# Nanobody binders to a BON domain-containing protein from *Paraburkholderia*

The most distinctive residue of this site is a tyrosine on a target helix, an aromatic ring set among arginines. Close by are a small glycine-containing loop and strands offering serine, valine, lysine and aspartate. A nanobody here has to suit a greasy, positively charged helix and a more polar strand face at once.

Target, BON domain-containing protein: MTEASGGMTAPINPKDNFALRRRVYAAIAQHKEINAGNISVVVKRGVVTLDGTVADASQVGEATEITKGVPGVTSVTNRLTVKKPFGSQ

Starting nanobody: QVQLQESGGGLVQAGGSLRLSCAVSGSTLIIDMMGWYRQAPGKQREFVASIFIDGVPIYRDSVKGRFTISRDNAKNTVYLQMNSLKPEDTAVYYCNAILYSGDGDYFGGTYWGQGTQVTVSS

Folding the sequences together gives this model.
């Protein structure tokens, strides 16, 4: 995308995306059962994509709902799967 | 290729201290989050601590106050200072790094070290 300097809204603010990603990780990490380190969080203009793995199917929905509750999140795309990343050999 | 190189594990008496280090090389993206996980025999890998590029840490409750995570962004290195070690801390400790583009719009991958053994004896 070429520079769009005529727009009223700046297209991307790295501090805002970084801060939102941090808030999402912090919110998920407060839930002891969820291993936040196996979850990737991609933030684009308030849209959060969750990818990676969780320990069971209930955690897929739980991580999604936690993320939706974070200030600044406008929507969540859930790509999480159920797996033990290091015990699945 | 992104590589994680861990050091600092070993055998220590209960109440003792160890300092783990993990250096990340070969990254073409920012290293947004670095952290430590651990796995004891017969258990799932569990979160220990992580630290964001801006220095904000997150800790597992059971290590809060005993462990301190820090990072040196110039060296792409994360450290875990482990004090007041208990036999329950015995595990293989894995470093990880999560890479993103500078604006956070592109996920660059999750990378893991090979692990370093920490053994706490009574």
């Amino acid at each position: 995308m070429t520079e769009a300097s005529g727009g009223m809204t700046a297209p991307i603010n790295p501090k805002d995306n970084f801060a939102l990603r941090r808030r999402v990780y912090a919110a998920i990490a407060q839930h002891k059962e969820i291993n936040a380190g196996n979850i990737s969080v991609v933030v684009k203009r308030g849209v959060v994509t969750l990818d990676g793995t969780v320990a069971d199917a209930s955690q897929v929905g739980e991580a999604t709902e936690i993320t939706k509750g974070v200030p600044g999140v406008t929507s969540v795309t859930n790509r999480l799967t159920v797996k033990k990343p290091f015990g699945s050999q | 290729q992104v590589q994680l190189q861990e050091s600092g594990g070993g055998l220590v008496q209960a109440g003792g201290s160890l300092r783990l280090s993990c250096a990340v090389s070969g990254s073409t993206l920012i290293i947004d989050m670095m952290g430590w996980y651990r796995q004891a025999p017969g258990k799932q890998r569990e979160f220990v601590a992580s630290i964001f590029i801006d220095g904000v840490p997150i800790y597992r409750d059971s290590v809060k106050g005993r462990f301190t995570i820090s990072r040196d962004n110039a060296k792409n290195t994360v450290y875990l200072q482990m004090n007041s070690l208990k036999p329950e801390d015995t595990a293989v400790y894995y470093c990880n790094a999560i890479l993103y583009s500078g604006d956070g719009d592109y996920f660059g991958g999750t990378y893991w070290g090979q692990g370093t053994q920490v053994t706490v004896s009574s």

Structures here are modelled, and outcomes come from computed interface scores, not from affinity measurements. Numbering is sequential along each chain, not an antibody scheme.

## The site and the starting contacts

The tyrosine is the target's Y25. In the starting model, binder residues M33 (CDR1), F52 (CDR2), I98 and Y100 (both CDR3) all touch it. Binder D32 pairs with target R21, while F107 in CDR3 lies against target S40 and V42. Each mutant below is compared with the current lead, the best design so far, which at first is the starting nanobody.

## CDR3 on the strands and the glycine loop

The first mutant carries F107Y and T110A, both in CDR3, and is predicted to improve binding by a large margin. F107 touches target S40 and V42; Y107 touches S40, D51 and G52. T110 only grazes G37, whereas A110 rests on N38. Tyrosine's added polarity may suit D51, but the whole pose shifts and the mutations come together, so neither earns sole credit. Both carry forward.

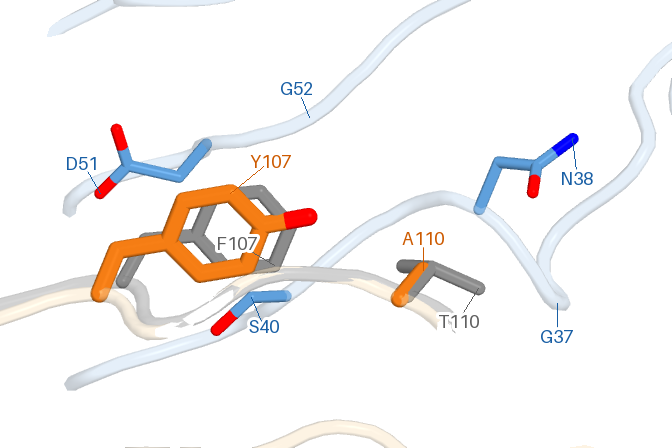
F107Y and T110A near target G37, N38, S40, D51 and G52, with the old side chains gray, the new ones orange and the target residues blue; the old binder is laid onto the new pose. In every panel, a dashed line is a polar contact in that particular model; some don't hold up in repeat predictions, and the text doesn't count them.

N96Y, also in CDR3, scores far below the current lead. N96 hydrogen-bonds to the backbone of target G37, and the mutant yields no reliable pose to show what replaces that contact. Tyrosine is much bulkier than asparagine, so it may need room that this version of the interface lacks. The lead is unchanged.

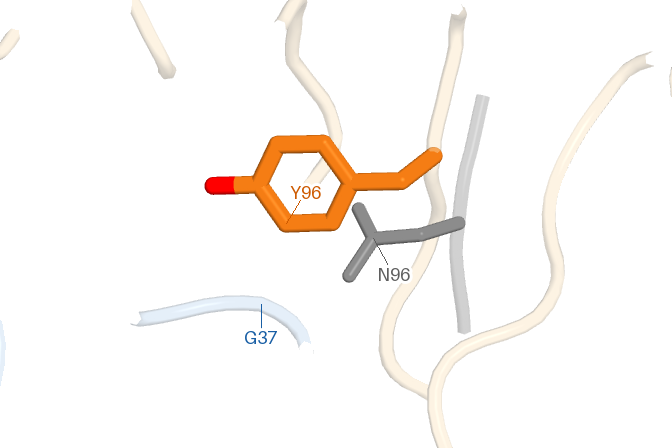
N96Y beside target G37.

## CDR2 and CDR1 over the helix

The next mutant combines F52I and D54G in CDR2 with A110T in CDR3. It is predicted to impair binding severely. In the lead, F52 covers target F18, R21, R22 and Y25, D54 touches F18 and forms a salt bridge with R22, and A110 rests on N38. Glycine removes the negative charge facing the arginines, a likely cost, but the three effects cannot be separated and the new pose is unreliable. None is kept.

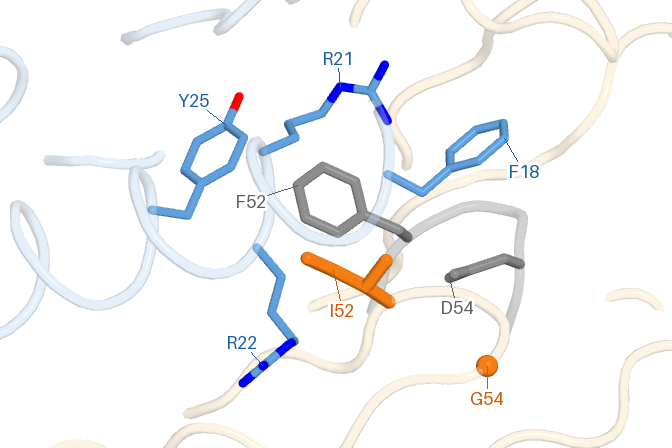
F52I and D54G near target F18, R21, R22 and Y25.

D32N in CDR1 and I98E in CDR3 are tried together, and the pair is predicted to diminish binding greatly. D32 forms a salt bridge with target R21, and I98 sits against S40. Asparagine has no charge to offer R21, which may contribute; the model cannot place the mutant well enough to say more. The lead stands.

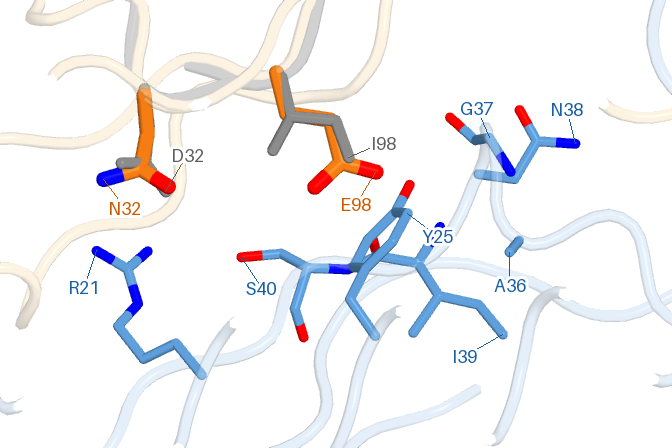
D32N and I98E, laid onto the earlier design's pose, with target R21, Y25, A36, G37, N38, I39 and S40.

A mutant with S50F in CDR2 plus D103Q and D105E in CDR3 scores far below the lead. S50 hardly meets target Y25, while F50 presses on A36. Position 103 has no steady target contact either way, and the D105 salt bridge with K44 fades to a glancing touch from E105. Binder Y37 gains contacts with N35 and A36, but F52 and D54 lose F18, and I58 loses Y25. The bulk of F50 may disturb CDR2, though the shared trial leaves this open. All three mutations are dropped.

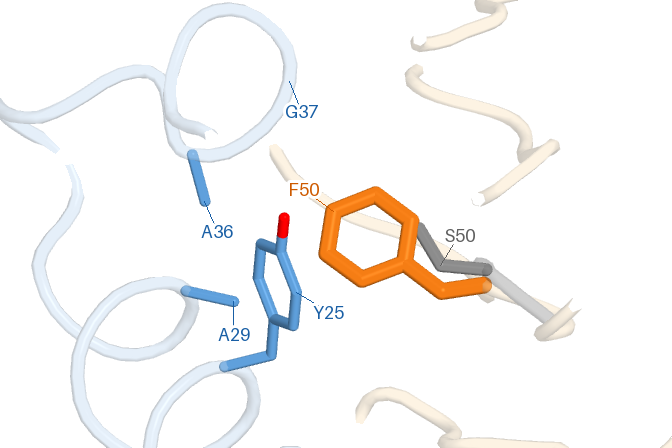
S50F near target Y25, A29, A36 and G37.

M33I, a lone CDR1 mutation, is predicted to impair binding, plainly but less drastically. Both side chains touch target Y25, so the direct contact explains little. The pose shifts, however: F52 loses F18 and R21, I53 loses F18, and Y100 gains a hydrogen bond to the backbone of V41. Isoleucine's branched shape may suit this spot less well than methionine's. M33 stays.

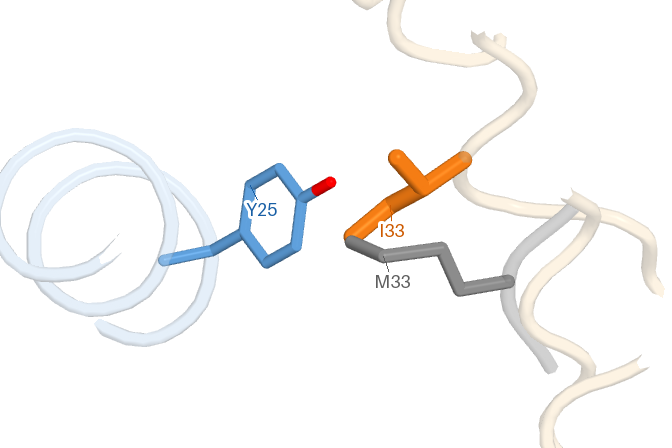
M33I beside target Y25.

## Position 100 and its neighbours

Y100W, in CDR3, is predicted to boost binding, a plain gain. Y100 touches only target V42 in the lead; W100 reaches S40, V42 and D51 and hydrogen-bonds to S40. The larger aromatic side chain probably helps by covering more of the strand face. This mutant becomes the current lead.

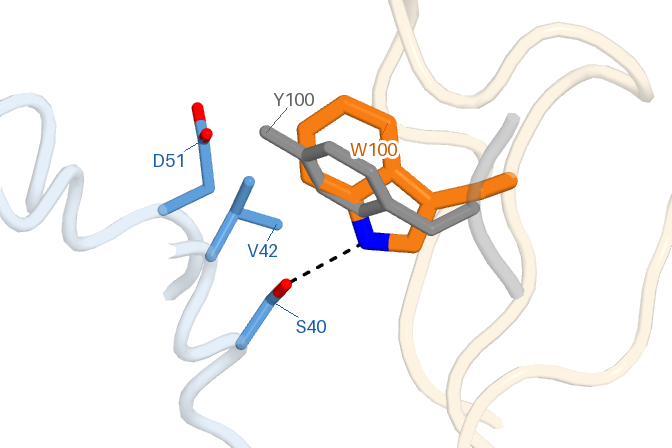
Y100W near target S40, V42 and D51.

F52R in CDR2 and D105E in CDR3 together score far below the new lead. F52 lies over target F18, R21, R22 and Y25, and D105 pairs with K44. An arginine at 52 would bring positive charge to a patch that already holds two arginines, so repulsion is a fair inference. D105E could also contribute, and no dependable pose settles the matter. Neither mutation is kept.

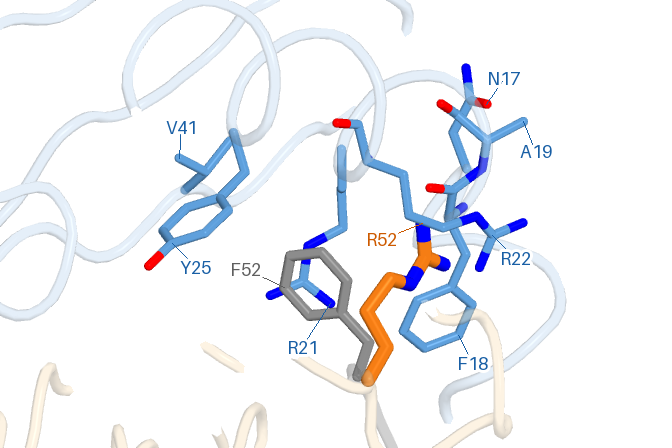
F52R, laid onto the earlier design's pose, with target N17, F18, A19, R21, R22, Y25 and V41.

F52W and N96R make up the next mutant, which is predicted to diminish binding greatly. The lead's F52 contacts with the helix and N96's hydrogen bond to the backbone of G37 are both put at risk, and again the model finds no trustworthy placement. Tryptophan is still aromatic, so its extra size may be the difficulty at 52, but N96R could equally be to blame. The lead remains.

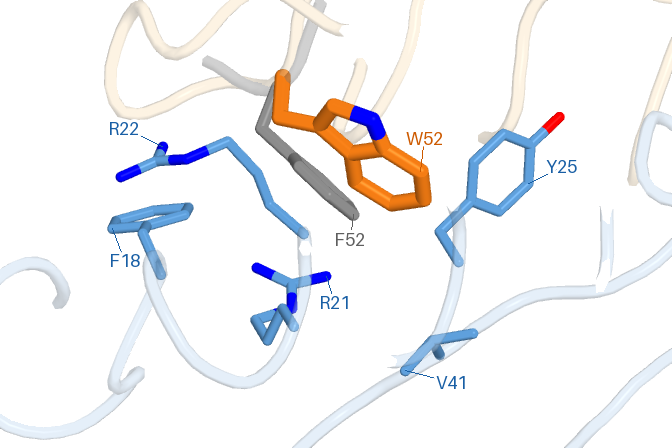
F52W, laid onto the earlier design's pose, with target F18, R21, R22, Y25 and V41.

V56G in CDR2 joins N96Y and W100R in CDR3, and the triple mutant is predicted to improve binding plainly. V56 touches target R22; G56 barely does. Y96 now touches G37 and hydrogen-bonds to Y25. R100 keeps the S40 hydrogen bond and the V42 contact and adds a salt bridge with D51, despite the like charge of R79 nearby. Binder D54 also pairs with R21. The same N96Y fares badly in an earlier lead, so its effect seems to depend on its surroundings. The trial cannot show which mutation helps; all three carry forward.

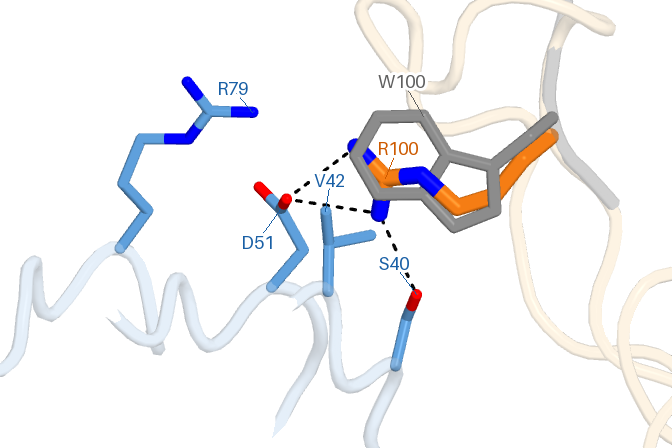
W100R near target S40, V42, D51 and R79.

## The edges of CDR3

A110D, tried alone, is predicted to impair binding severely. A110 is a small side chain resting on target N38. Aspartate is larger and charged, which probably suits this contact poorly, though the mutant has no reliable pose to confirm it. A110 stays in the lead.

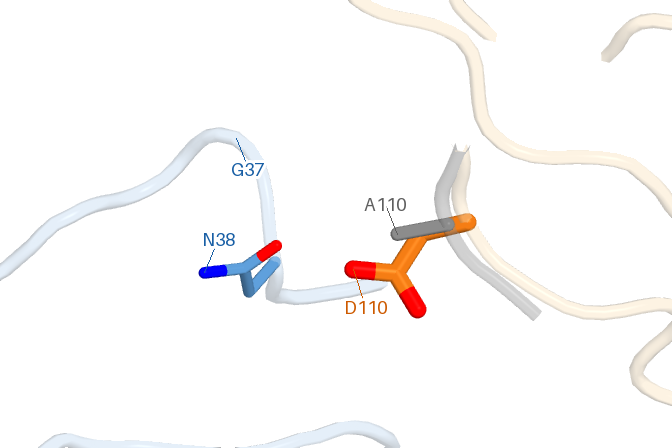
A110D, laid onto the earlier design's pose, with target G37 and N38.

I98F and Y107R, both in CDR3, score far below the lead as a pair. F98 actually spreads its contact from target S40 to N38, I39 and S40. Y107, by contrast, gives up S40, D51 and G52, since R107 finds no steady partner. R100 also loses its contacts with S40, V42 and D51. The lost tyrosine contacts are a plausible cause, but I98F is not cleared. Neither mutation carries forward.

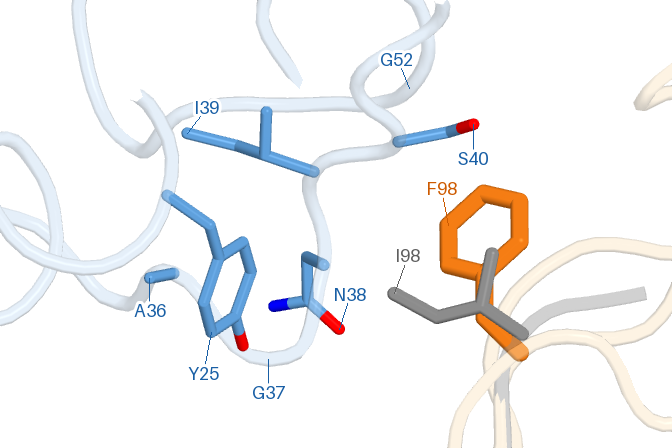
I98F near target Y25, A36, G37, N38, I39, S40 and G52.

## The CDR2 floor and the strand face

S50I is a single CDR2 mutation, and it is predicted to diminish binding greatly. I50 makes a fuller contact with target Y25 than S50 does, and binder Y37 gains a hydrogen bond to the backbone of G37. These gains do not explain the loss; crowding by the larger side chain is one possibility. S50 is retained.

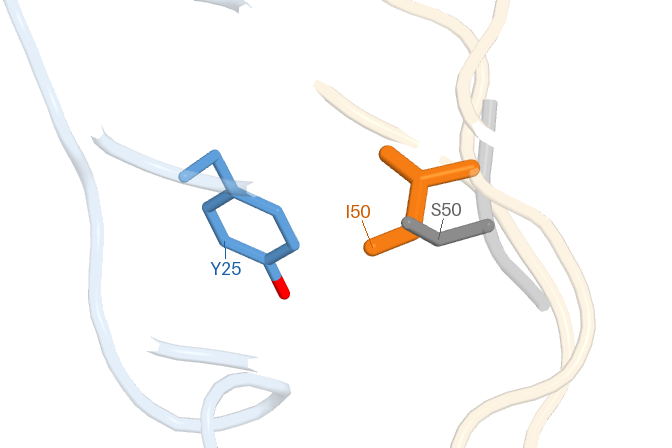
S50I beside target Y25.

With R100K, predicted binding is about level with the lead. R100 holds target S40, V42 and D51, yet K100 shows none of those contacts and instead sits near the like charge of R21. The modelled contacts therefore look more important than the score suggests. With no gain, R100 remains.

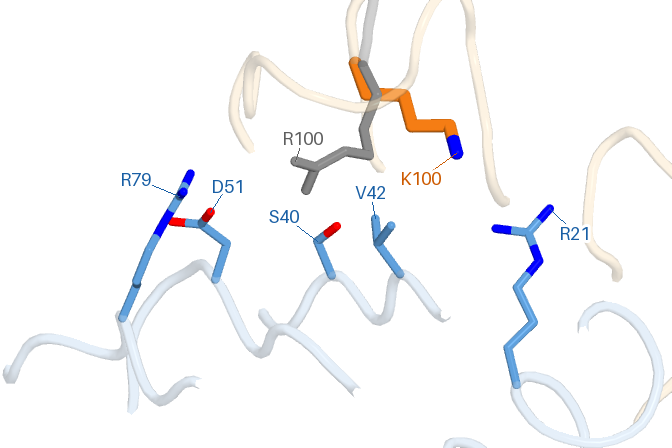
R100K near target R21, S40, V42, D51 and R79.

D32N, S50K and G104N, one in each CDR, form a mutant that scores far below the lead. D32 pairs with target R21, while S50 and G104 only graze Y25 and V42. Losing the negative charge at 32 may hurt, but any of the three could matter, and the pose is too uncertain to decide. The lead is untouched.

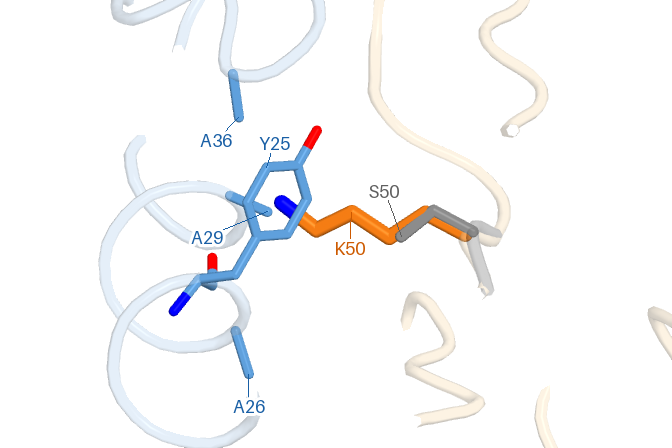
S50K, laid onto the earlier design's pose, with target Y25, A26, A29 and A36.

I58V, in CDR2, leaves predicted binding essentially unchanged. I58 touches target R22, Y25 and A26; the slightly smaller V58 keeps R22 and A26, while binder F47 picks up Y25. Both side chains are nonpolar, which fits the near tie. I58 stays.

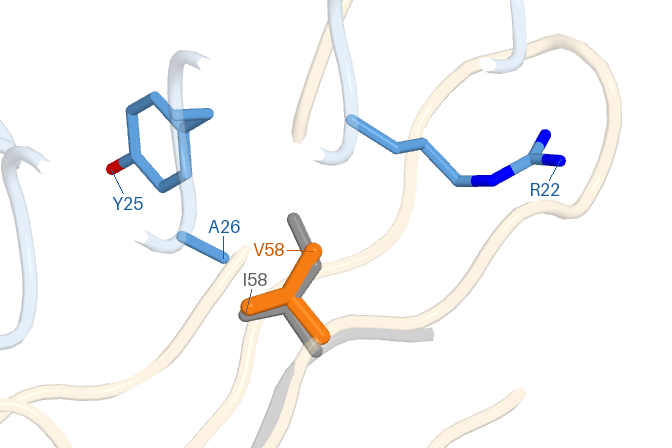
I58V near target R22, Y25 and A26.

F52H and I58Q in CDR2 are combined with R100N in CDR3, and this mutant is predicted to impair binding severely. The lead's F52 and I58 cover R22 and Y25, with R21 under F52 and A26 under I58, while R100 holds the strands. Swapping two nonpolar side chains for polar ones probably weakens the helix contact, but the trial does not separate them from R100N, and the pose is unreliable. None is adopted.

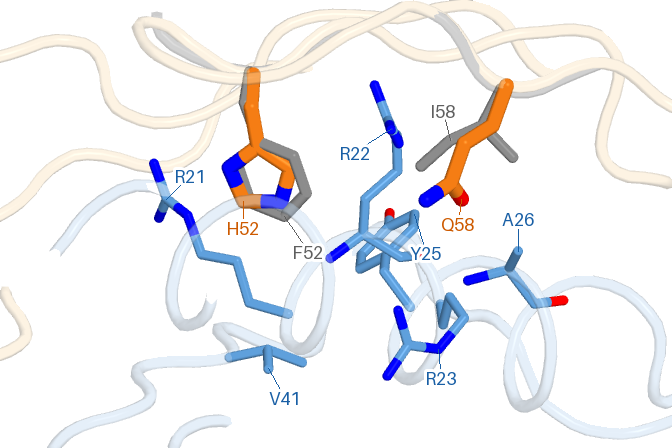
F52H and I58Q, laid onto the earlier design's pose, with target R21, R22, R23, Y25, A26 and V41.

The best design overall is therefore the V56G, N96Y, W100R mutant, which also carries F107Y and T110A. It is predicted to bind far better than the starting nanobody.

Final nanobody: QVQLQESGGGLVQAGGSLRLSCAVSGSTLIIDMMGWYRQAPGKQREFVASIFIDGGPIYRDSVKGRFTISRDNAKNTVYLQMNSLKPEDTAVYYCYAILRSGDGDYYGGAYWGQGTQVTVSS

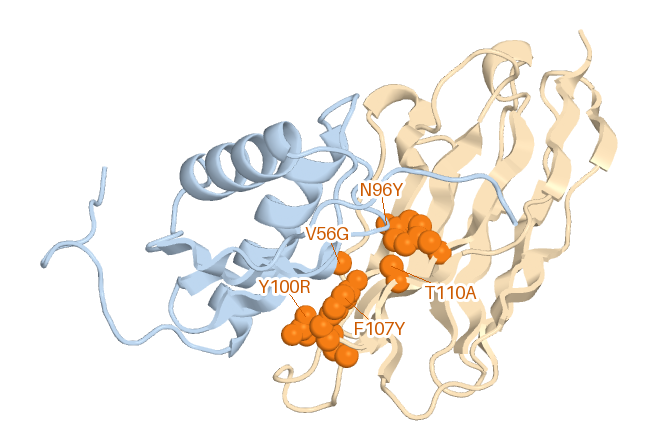
The whole final complex, with the target pale blue, the binder pale orange and the side chains that differ from the start shown as orange spheres.

## What this target wants from a binder

On the helix, the predictions favor phenylalanine at binder position 52, over R21, R22 and Y25. Isoleucine, arginine, tryptophan and histidine all appear in losing mutants, though never alone. Position 58 favors a nonpolar side chain, with isoleucine and valine about equal. Acids at 32 and 54 suit the arginines; their replacements also lose only in company. Methionine at 33 is preferred to isoleucine in a direct test.

Small residues are favored at two places. Serine at 50 outscores isoleucine by a wide margin, and the mutants with phenylalanine or lysine there lose as well. Alanine at 110, against N38, clearly beats aspartate.

On the strands, tyrosine at 107 meets S40, D51 and G52, and aspartate at 105 pairs with K44; both are favored, with support only from combined mutations. Position 100 is more tolerant: tryptophan beats tyrosine, and arginine and lysine score alike in the final background. Tyrosine at 96 is favored only alongside V56G and W100R, so it is best judged in context.

What to avoid, on these predictions, is extra bulk at 50, a negative charge at 110 and, more tentatively, positive charge at 52 or the loss of negative charge facing R21 and R22.